The target is glycine cleavage system protein H from Bacilli, a small lipoyl carrier protein. The site addressed here by a nanobody (VHH) combines an exposed strand with neighboring loops and a helical patch.

Target sequence (possibly one domain of the protein): MRKLANYLWVEQNGDEFTFIMTPELQDDIGTVGYVEFITKEGDQVEENQAILNLEASKTVLELQAPLAGTITAINKATEDAPEQLNSEKADESWVYKMTNVDQDAYDKLPEA

Starting nanobody: EVQLVESGGGLVQAGGSLRLSCVASGITELSRIMAWYRQPPGNERDWVATILSKPPNYADSVKGRFTVSRDNAKNTLYLQMNSLEPEDTATYYCWDVKREIWGQGTLVTVSS

In silico complex, binder last:
């Protein structure tokens, strides 16, 4: 089941939540040319805390966490190959993963 | 025809405040991602702020002094500018990211 939060897809697998670029976000911002993660594995983040900065052909955008939790992975390869965030393949366009997410908060998110 | 019209610019002394508005017409709602840019005299257009969700993200040069907000019922984007400095002198533009539409601009002049 995919949920939608802050213009990203959110998928749960056990206790881990993966945040993925949506086609809508990709279309709105255009080609991503620069990615800089502000967070790293192990960081505790609050709701609305900044995760990464990106620069795309149509805008500069800071992606923020829609849910609080602990970062378990960032897609570090996108700092060297930012265009992965424009991919149709989720294994390329995923952005970050978290654990320790409030299940009730996730359950209240709209389905994608 | 979709149009963005900025207003609220003018002459203000250093340390003063101004509130800019950007009103959209020809559409039923603002795009999800909206931005403010500014163009200092004789210079290129610089990014000021982007809003997708709260909080908005800001350029370092304006962080803590400028606040972006939006009123979707009025199709209006706002820029509250406090503690203005002469370096803030520029024509300010709103930008509809998805539609790729610039407003006409509003001039802000900050005197010392």
């Amino acid at each position: 089941m995919r949920k939608l939060a802050n213009y990203l897809w959110v998928e749960q697998n056990g206790d881990e939540f993966t945040f993925i670029m949506t086609p809508e976000l990709q279309d709105d911002i255009g080609t991503v040319g620069y990615v800089e993660f502000i967070t790293k594995e192990g960081d505790q983040v609050e709701e609305n805390q900044a995760i990464l900065n990106l620069e795309a052909s149509k805008t500069v955008l800071e992606l923020q966490a829609p849910l609080a939790g602990t970062i378990t992975a960032i897609n570090k390869a996108t700092e060297d190959a930012p265009e992965q965030l424009n991919s149709e393949k989720a294994d390329e366009s995923w952005v970050y993963k978290m654990t320790n997410v409030d299940q009730d908060a996730y359950d209240k998110l709209p389905e994608a | 025809e979709v149009q963005l019209v900025e207003s609220g610019g003018g002459l203000v002394q250093a340390g003063g405040s101004l509130r800019l508005s950007c009103v959209a017409s020809g559409i039923t709602e603002l795009s999800r991602i909206m931005a403010w840019y500014r163009q200092p005299p004789g210079n290129e257009r610089d990014w000021v702020a982007t809003i997708l969700s709260k909080p908005p993200n800001y350029a370092d040069s304006v962080k803590g002094r400028f606040t972006v907000s939006r009123d979707n019922a009025k199709n209006t984007l706002y820029l509250q500018m406090n503690s203005l400095e002469p370096e803030d002198t520029a024509t300010y533009y709103c930008w509809d990211v998805k539609r790729e539409i610039w407003g006409q601009g509003t001039l802000v002049t900050v005197s010392s």

Residues are numbered sequentially along each chain, not by an antibody scheme. The target's strand includes T59, V60, L61, E62 and Q64, the loops supply N6, Y7, N48 and K58, and the helical patch holds L25, D28 and I29. At the start, the binder's CDR1 lay against Y7, CDR2 ran along the strand, and CDR3 reached K58 and D28.

All structures and effects on binding below were computed, not measured. Each candidate carried changes to the binder and was compared with the parent sequence, the best design up to that point.

## Candidate 1: S53D/E100R

S53D/E100R was strongly disfavored by the calculation. In the parent sequence, S53 in CDR2 hydrogen-bonded to target N6, and E100 in CDR3 formed a salt bridge with target K58. The candidate had no reliable binding pose. Placing arginine opposite a lysine may have turned attraction into repulsion.

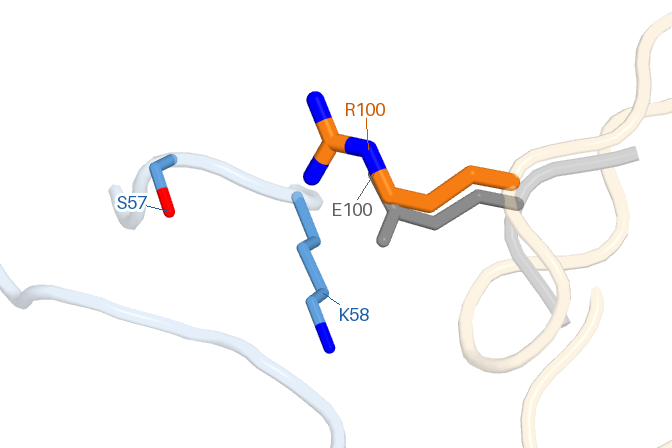
E100R beside target S57 and K58, with the old side chain in gray, the new one in orange and target residues in blue. Each close-up shows one of several predicted models, with close polar atoms joined by dashes; a bond that most other predictions lack is treated as absent in the text.

## Candidate 2: R32S/K54L

R32S/K54L was predicted to be harmful. In CDR1, serine kept arginine's contact with target Y7 and added a hydrogen bond to it. Position 54 in CDR2 only grazed target N48 and Q64 with either side chain, but neighboring P55 lost its contact with N48. The extra hydrogen bond was not enough to carry the pair.

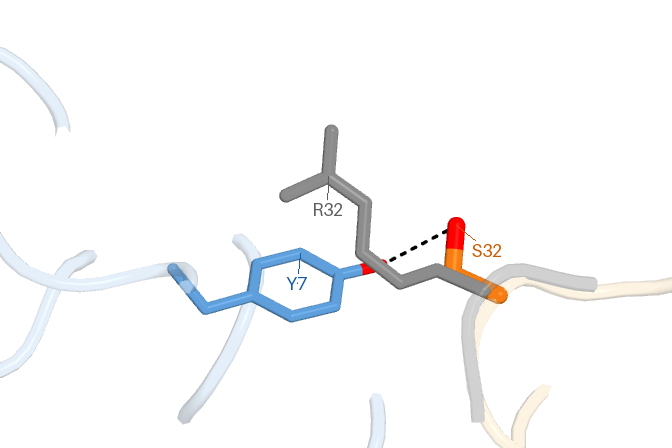
R32S next to target Y7.

## Candidate 3: K54N/E100Y

K54N/E100Y was expected to be a much weaker binder, and it could not be placed on the target with confidence. K54 had contributed little direct contact, so suspicion falls on E100Y: tyrosine has no negative charge to pair with target K58.

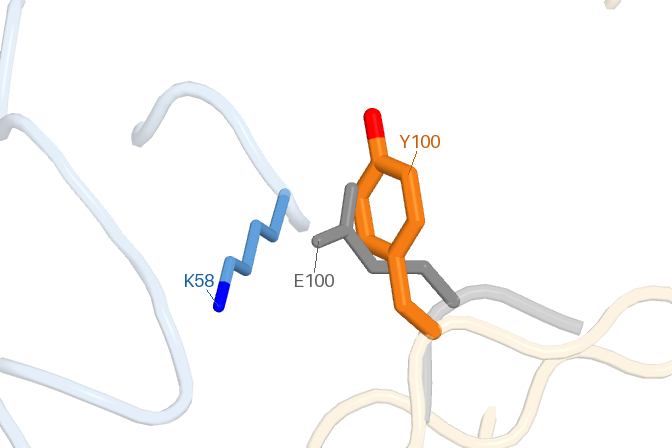
E100Y next to target K58.

## Candidate 4: R32F/S53L

The calculation heavily disfavored R32F/S53L. Phenylalanine still rested against target Y7, but leucine met target N6 without serine's hydrogen bond, and the backbone of binder P55 lost its bond to target Q64. The more hydrophobic pair may have shifted CDR2 along this polar edge.

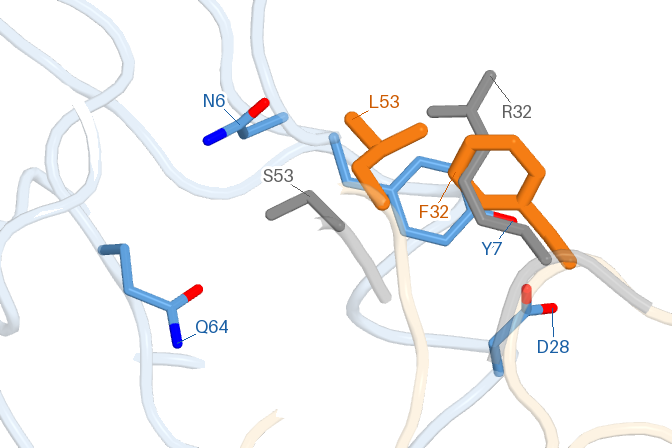
S53L and R32F with target N6, Y7, D28 and Q64.

## Candidate 5: S53E/N57S

S53E/N57S was favored by the calculation and became the parent sequence. E53 touched target N6 without hydrogen-bonding to it. Further along CDR2, N57 had simply leaned on target E62, whereas serine also bonded to its backbone.

Binder W47, in the framework, gained a hydrogen bond to the backbone of target V60. Binder T50 gained one to target T59 and contacted target L61, which binder L52 released. The shorter serine plausibly let the nanobody settle closer to the strand, although its effect was not separated from that of S53E.

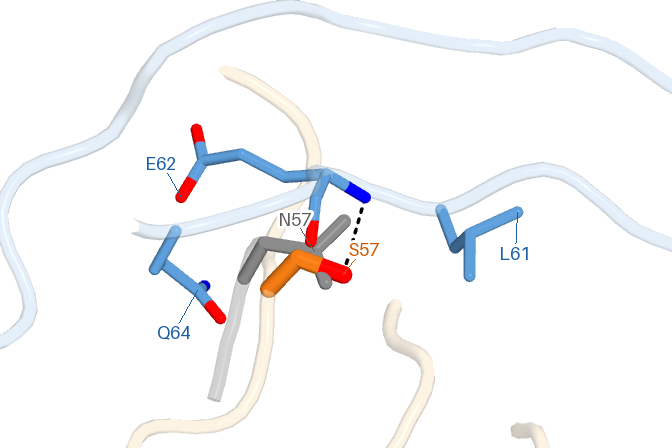
N57S beside target L61, E62 and Q64.

## Candidate 6: S57K/V97Y

S57K/V97Y was predicted to be very harmful, leaving no dependable pose. Serine had bonded to the backbone of target E62, and V97 in CDR3 had fitted against target K58 and T59. Both replacements are much larger, so crowding may have outweighed any attraction between the lysine and E62.

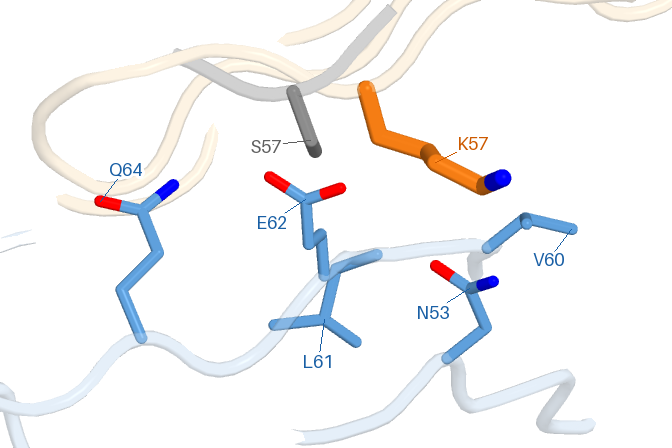
S57K near target V60, L61, E62 and Q64.

## Candidate 7: P55W/K98R

P55W/K98R was expected to be a stronger binder and was carried forward. Proline had contacted target N48 and Q64, bonding to Q64 through its backbone. Tryptophan touched target N6 and Q64 and hydrogen-bonded to N48, while binder P56 took up the backbone bond to Q64.

In CDR3, K98 had formed salt bridges with target D27 and D28, and arginine kept only the one with D28. The wider reach at position 55 is therefore the more visible explanation, though either change could have contributed.

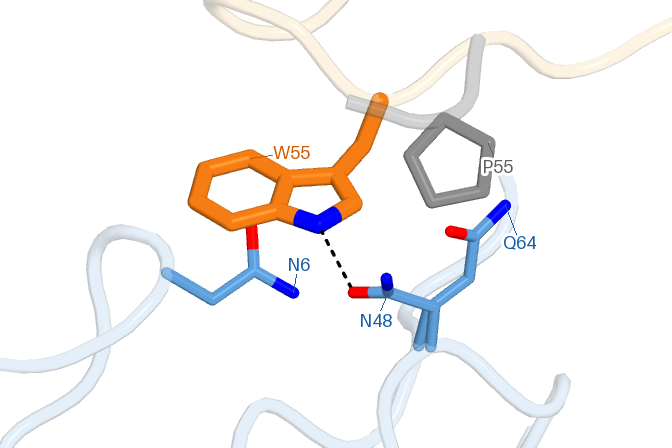
P55W among target N6, N48 and Q64.

## Candidate 8: I33N/E100N

I33N/E100N was strongly disfavored, and the modelled pose became unreliable. I33 in CDR1 had offered a hydrophobic surface to target Y7, while E100 had paired with target K58. Polar, uncharged asparagine is a poor substitute in either role.

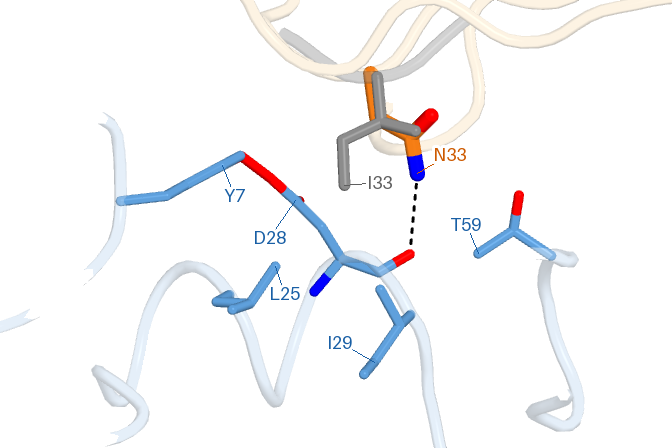
I33N with target Y7, L25, D28, I29 and T59.

## Candidate 9: W55H/W95L

W55H/W95L was predicted to be harmless but no improvement, so the parent sequence stayed. Histidine hydrogen-bonded to target N6, giving up tryptophan's contacts with N48 and Q64. In CDR3, L95 only brushed target K58, whose backbone W95 had bonded to.

The binder's E100 salt bridge and the contact of its S57 with target L61 also disappeared, while binder Y37 gained a hydrogen bond to target T59. The new bonds may have offset the losses, and the salt bridge was apparently dispensable in this setting.

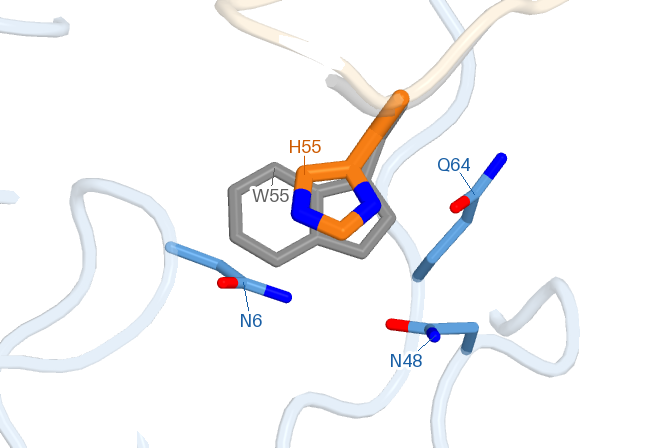
W55H among target N6, N48 and Q64.

## Candidate 10: I33F/S57K

For I33F/S57K, much weaker binding was expected, and no convincing pose emerged. Phenylalanine is hydrophobic like isoleucine but may be too broad for the space beside target Y7. Lysine again displaced the serine that fitted target L61 and E62, and it could account for the result alone.

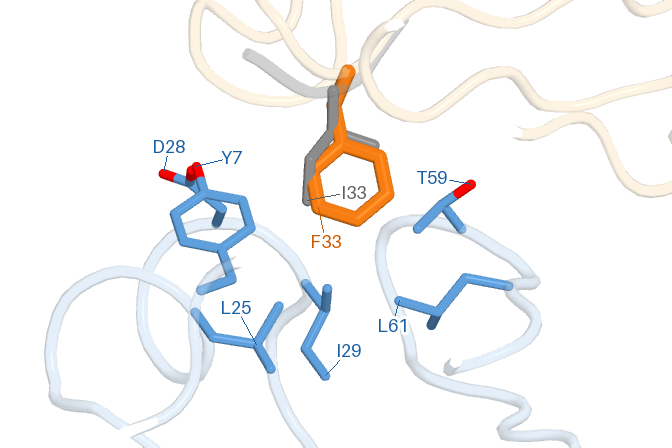
I33F with target Y7, L25, I29 and L61.

## Candidate 11: T50L/S57R

The calculation disfavored T50L/S57R by a wide margin. Leucine kept the CDR2 contact with target L61 but, lacking a hydroxyl, lost threonine's bonds to target T59 and the V60 backbone. Arginine retained the bond to the target E62 backbone and reached Q64 instead of L61.

Binder R32 gained a hydrogen bond to target Y7, but binder W55 left Q64 and the E100 salt bridge broke. Bulk along the strand probably disturbed the wider fit.

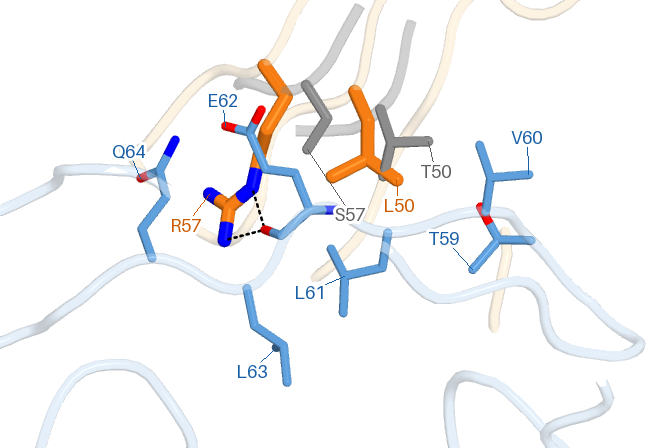
S57R and T50L along target T59 to Q64.

## Candidate 12: E53D/W55L

E53D/W55L was predicted to be helpful and became the new parent sequence. Neither acid at position 53 held a steady target contact. Leucine lay against target N6 and N48, without tryptophan's hydrogen bond to N48 or its contact with Q64. The contacts do not readily explain the gain.

Because D53 was acceptable here, E100R looks the likelier cause of the first candidate's result.

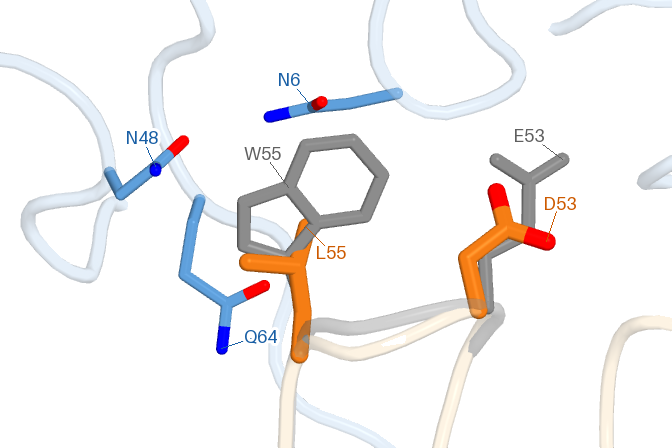
W55L and E53D near target N6, N48 and Q64.

## Candidate 13: A35Y/V97N

A35Y/V97N was judged very harmful by the calculation, which found no trustworthy pose. A35 in CDR1 had only skimmed target T59, but that need not mean there was room for tyrosine. Asparagine also removed the nonpolar surface that V97 had presented to target K58 and T59.

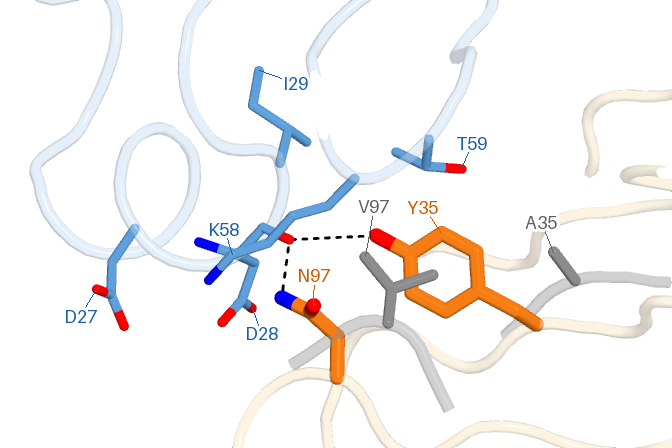
V97N and A35Y with target D28, I29, K58 and T59.

## Candidate 14: L55V/S57G

L55V/S57G was expected to be a weaker binder. Valine touched target Q64 in place of N6 and N48. Glycine lost serine's contact with target L61 and its bond to the E62 backbone, and binder T50 also slipped off L61. Shortening both side chains apparently left CDR2 with too little grip.

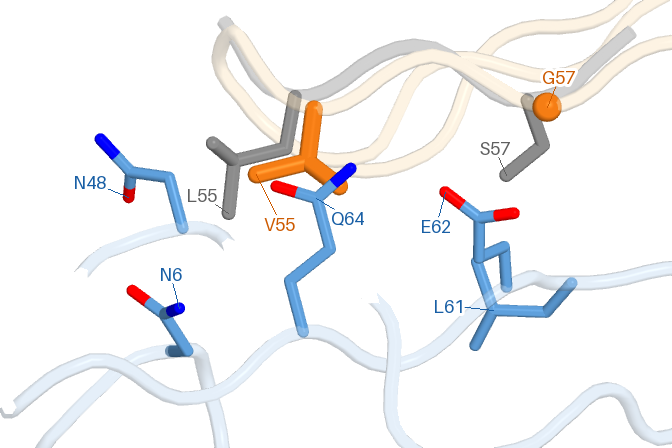
L55V and S57G with target N6, N48, L61, E62 and Q64.

## Candidate 15: R32S/V97P

R32S/V97P was disfavored by the calculation. Serine still met target Y7, and proline kept valine's contacts with target K58 and T59 while adding a backbone hydrogen bond to K58. These contacts do not explain the decline, though R32S had also appeared in an earlier disfavored pair.

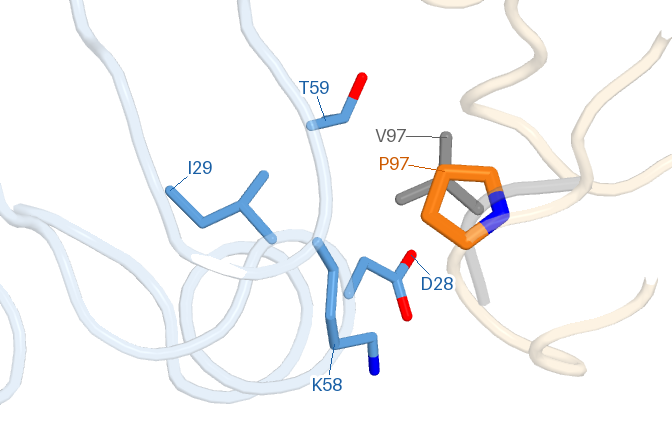
V97P beside target D28, I29, K58 and T59.

## Candidate 16: I33M/T50W

I33M/T50W was predicted to do substantial harm. Methionine contacted target I29 rather than Y7. Tryptophan stayed against target L61 but lost threonine's hydrogen bonds to the strand.

Binder Y37 formed new bonds to target T59 and V60, and binder S57 to target Q64. However, the binder's L55, P56 and S57 lost their respective contacts with N48, Q64 and L61, suggesting that the large ring displaced CDR2.

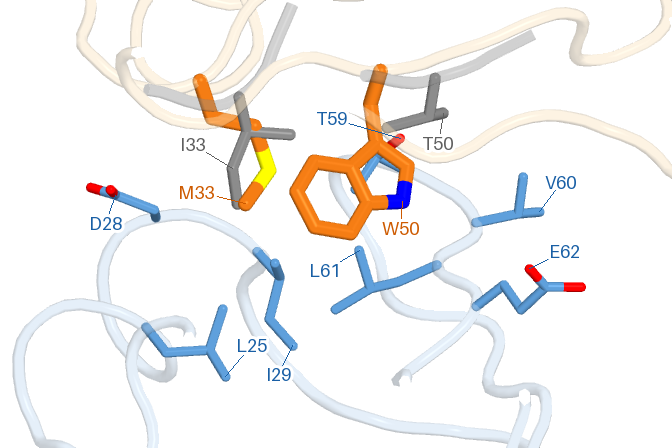
I33M and T50W with target I29, T59, V60 and L61.

## Candidate 17: L52Y/S57N

L52Y/S57N was expected to bind far more weakly. Tyrosine extended leucine's CDR2 contact with target Y7 to N6 and bonded to the Y7 backbone, while binder R32 and R98 gained salt bridges with target E24.

Asparagine, however, lost serine's bond to target E62 and its contact with L61. Binder T50 let go of target T59 and L61, and binder L55 of N48. New contacts elsewhere seemingly could not replace a close fit along the strand.

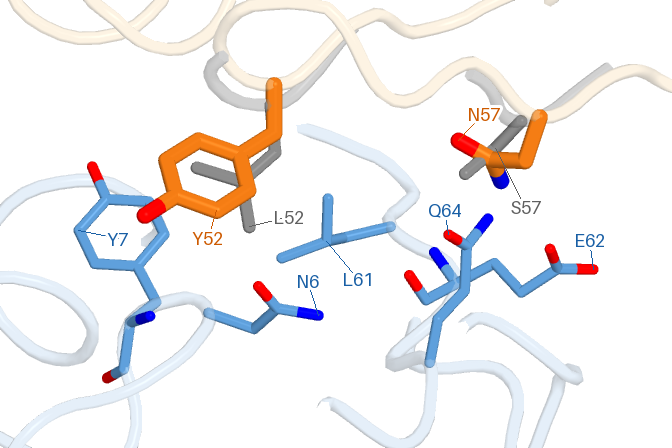
L52Y and S57N with target N6, Y7, L61, E62 and Q64.

## The resulting design

The best design overall was candidate 12, which differed from the starting nanobody by S53D/P55L/N57S/K98R. It was strongly favored over the start, and its predicted interface was confident.

Final sequence: EVQLVESGGGLVQAGGSLRLSCVASGITELSRIMAWYRQPPGNERDWVATILDKLPSYADSVKGRFTVSRDNAKNTLYLQMNSLEPEDTATYYCWDVRREIWGQGTLVTVSS

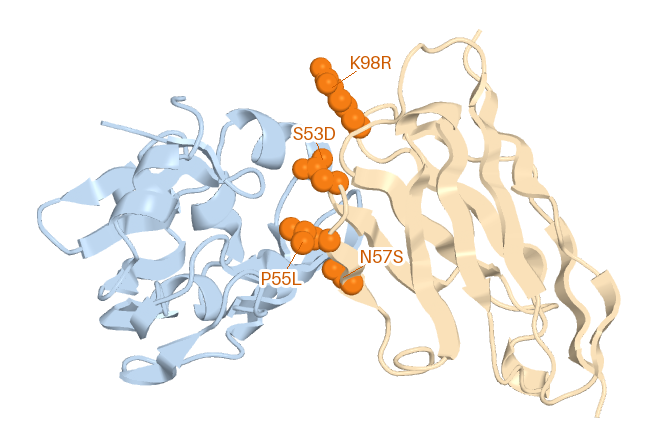
The final complex, with the target in pale blue, the binder in pale orange and the side chains that differ from the start as orange spheres.

## What the predictions favor

Changes always came in pairs, so preferences at single positions are inferences. The clearest is for small hydroxyl side chains against the target's strand: binder T50 bonding to T59 and the V60 backbone, and binder S57 to the E62 backbone, with both touching L61. Candidates with bulkier residues at either position, or glycine at 57, were disfavored.

Around this core, the predictions favor keeping binder R32, I33 and L52 against target Y7, W47 against V60, and a compact, nonpolar V97 against K58 and T59. Binder position 55, facing target N6 and N48, accepted several side chains, with leucine in the best design, and the backbone of P56 held target Q64. Position 53 tolerated an acid without needing a steady contact.

In CDR3, the predictions favor a basic residue at 98 for target D28 and glutamate at 100 for target K58, while W95 appeared replaceable. They argue against removing the acid at 100, crowding positions 33, 35 and 97, or gaining peripheral hydrogen bonds and salt bridges at the expense of the fit along the strand.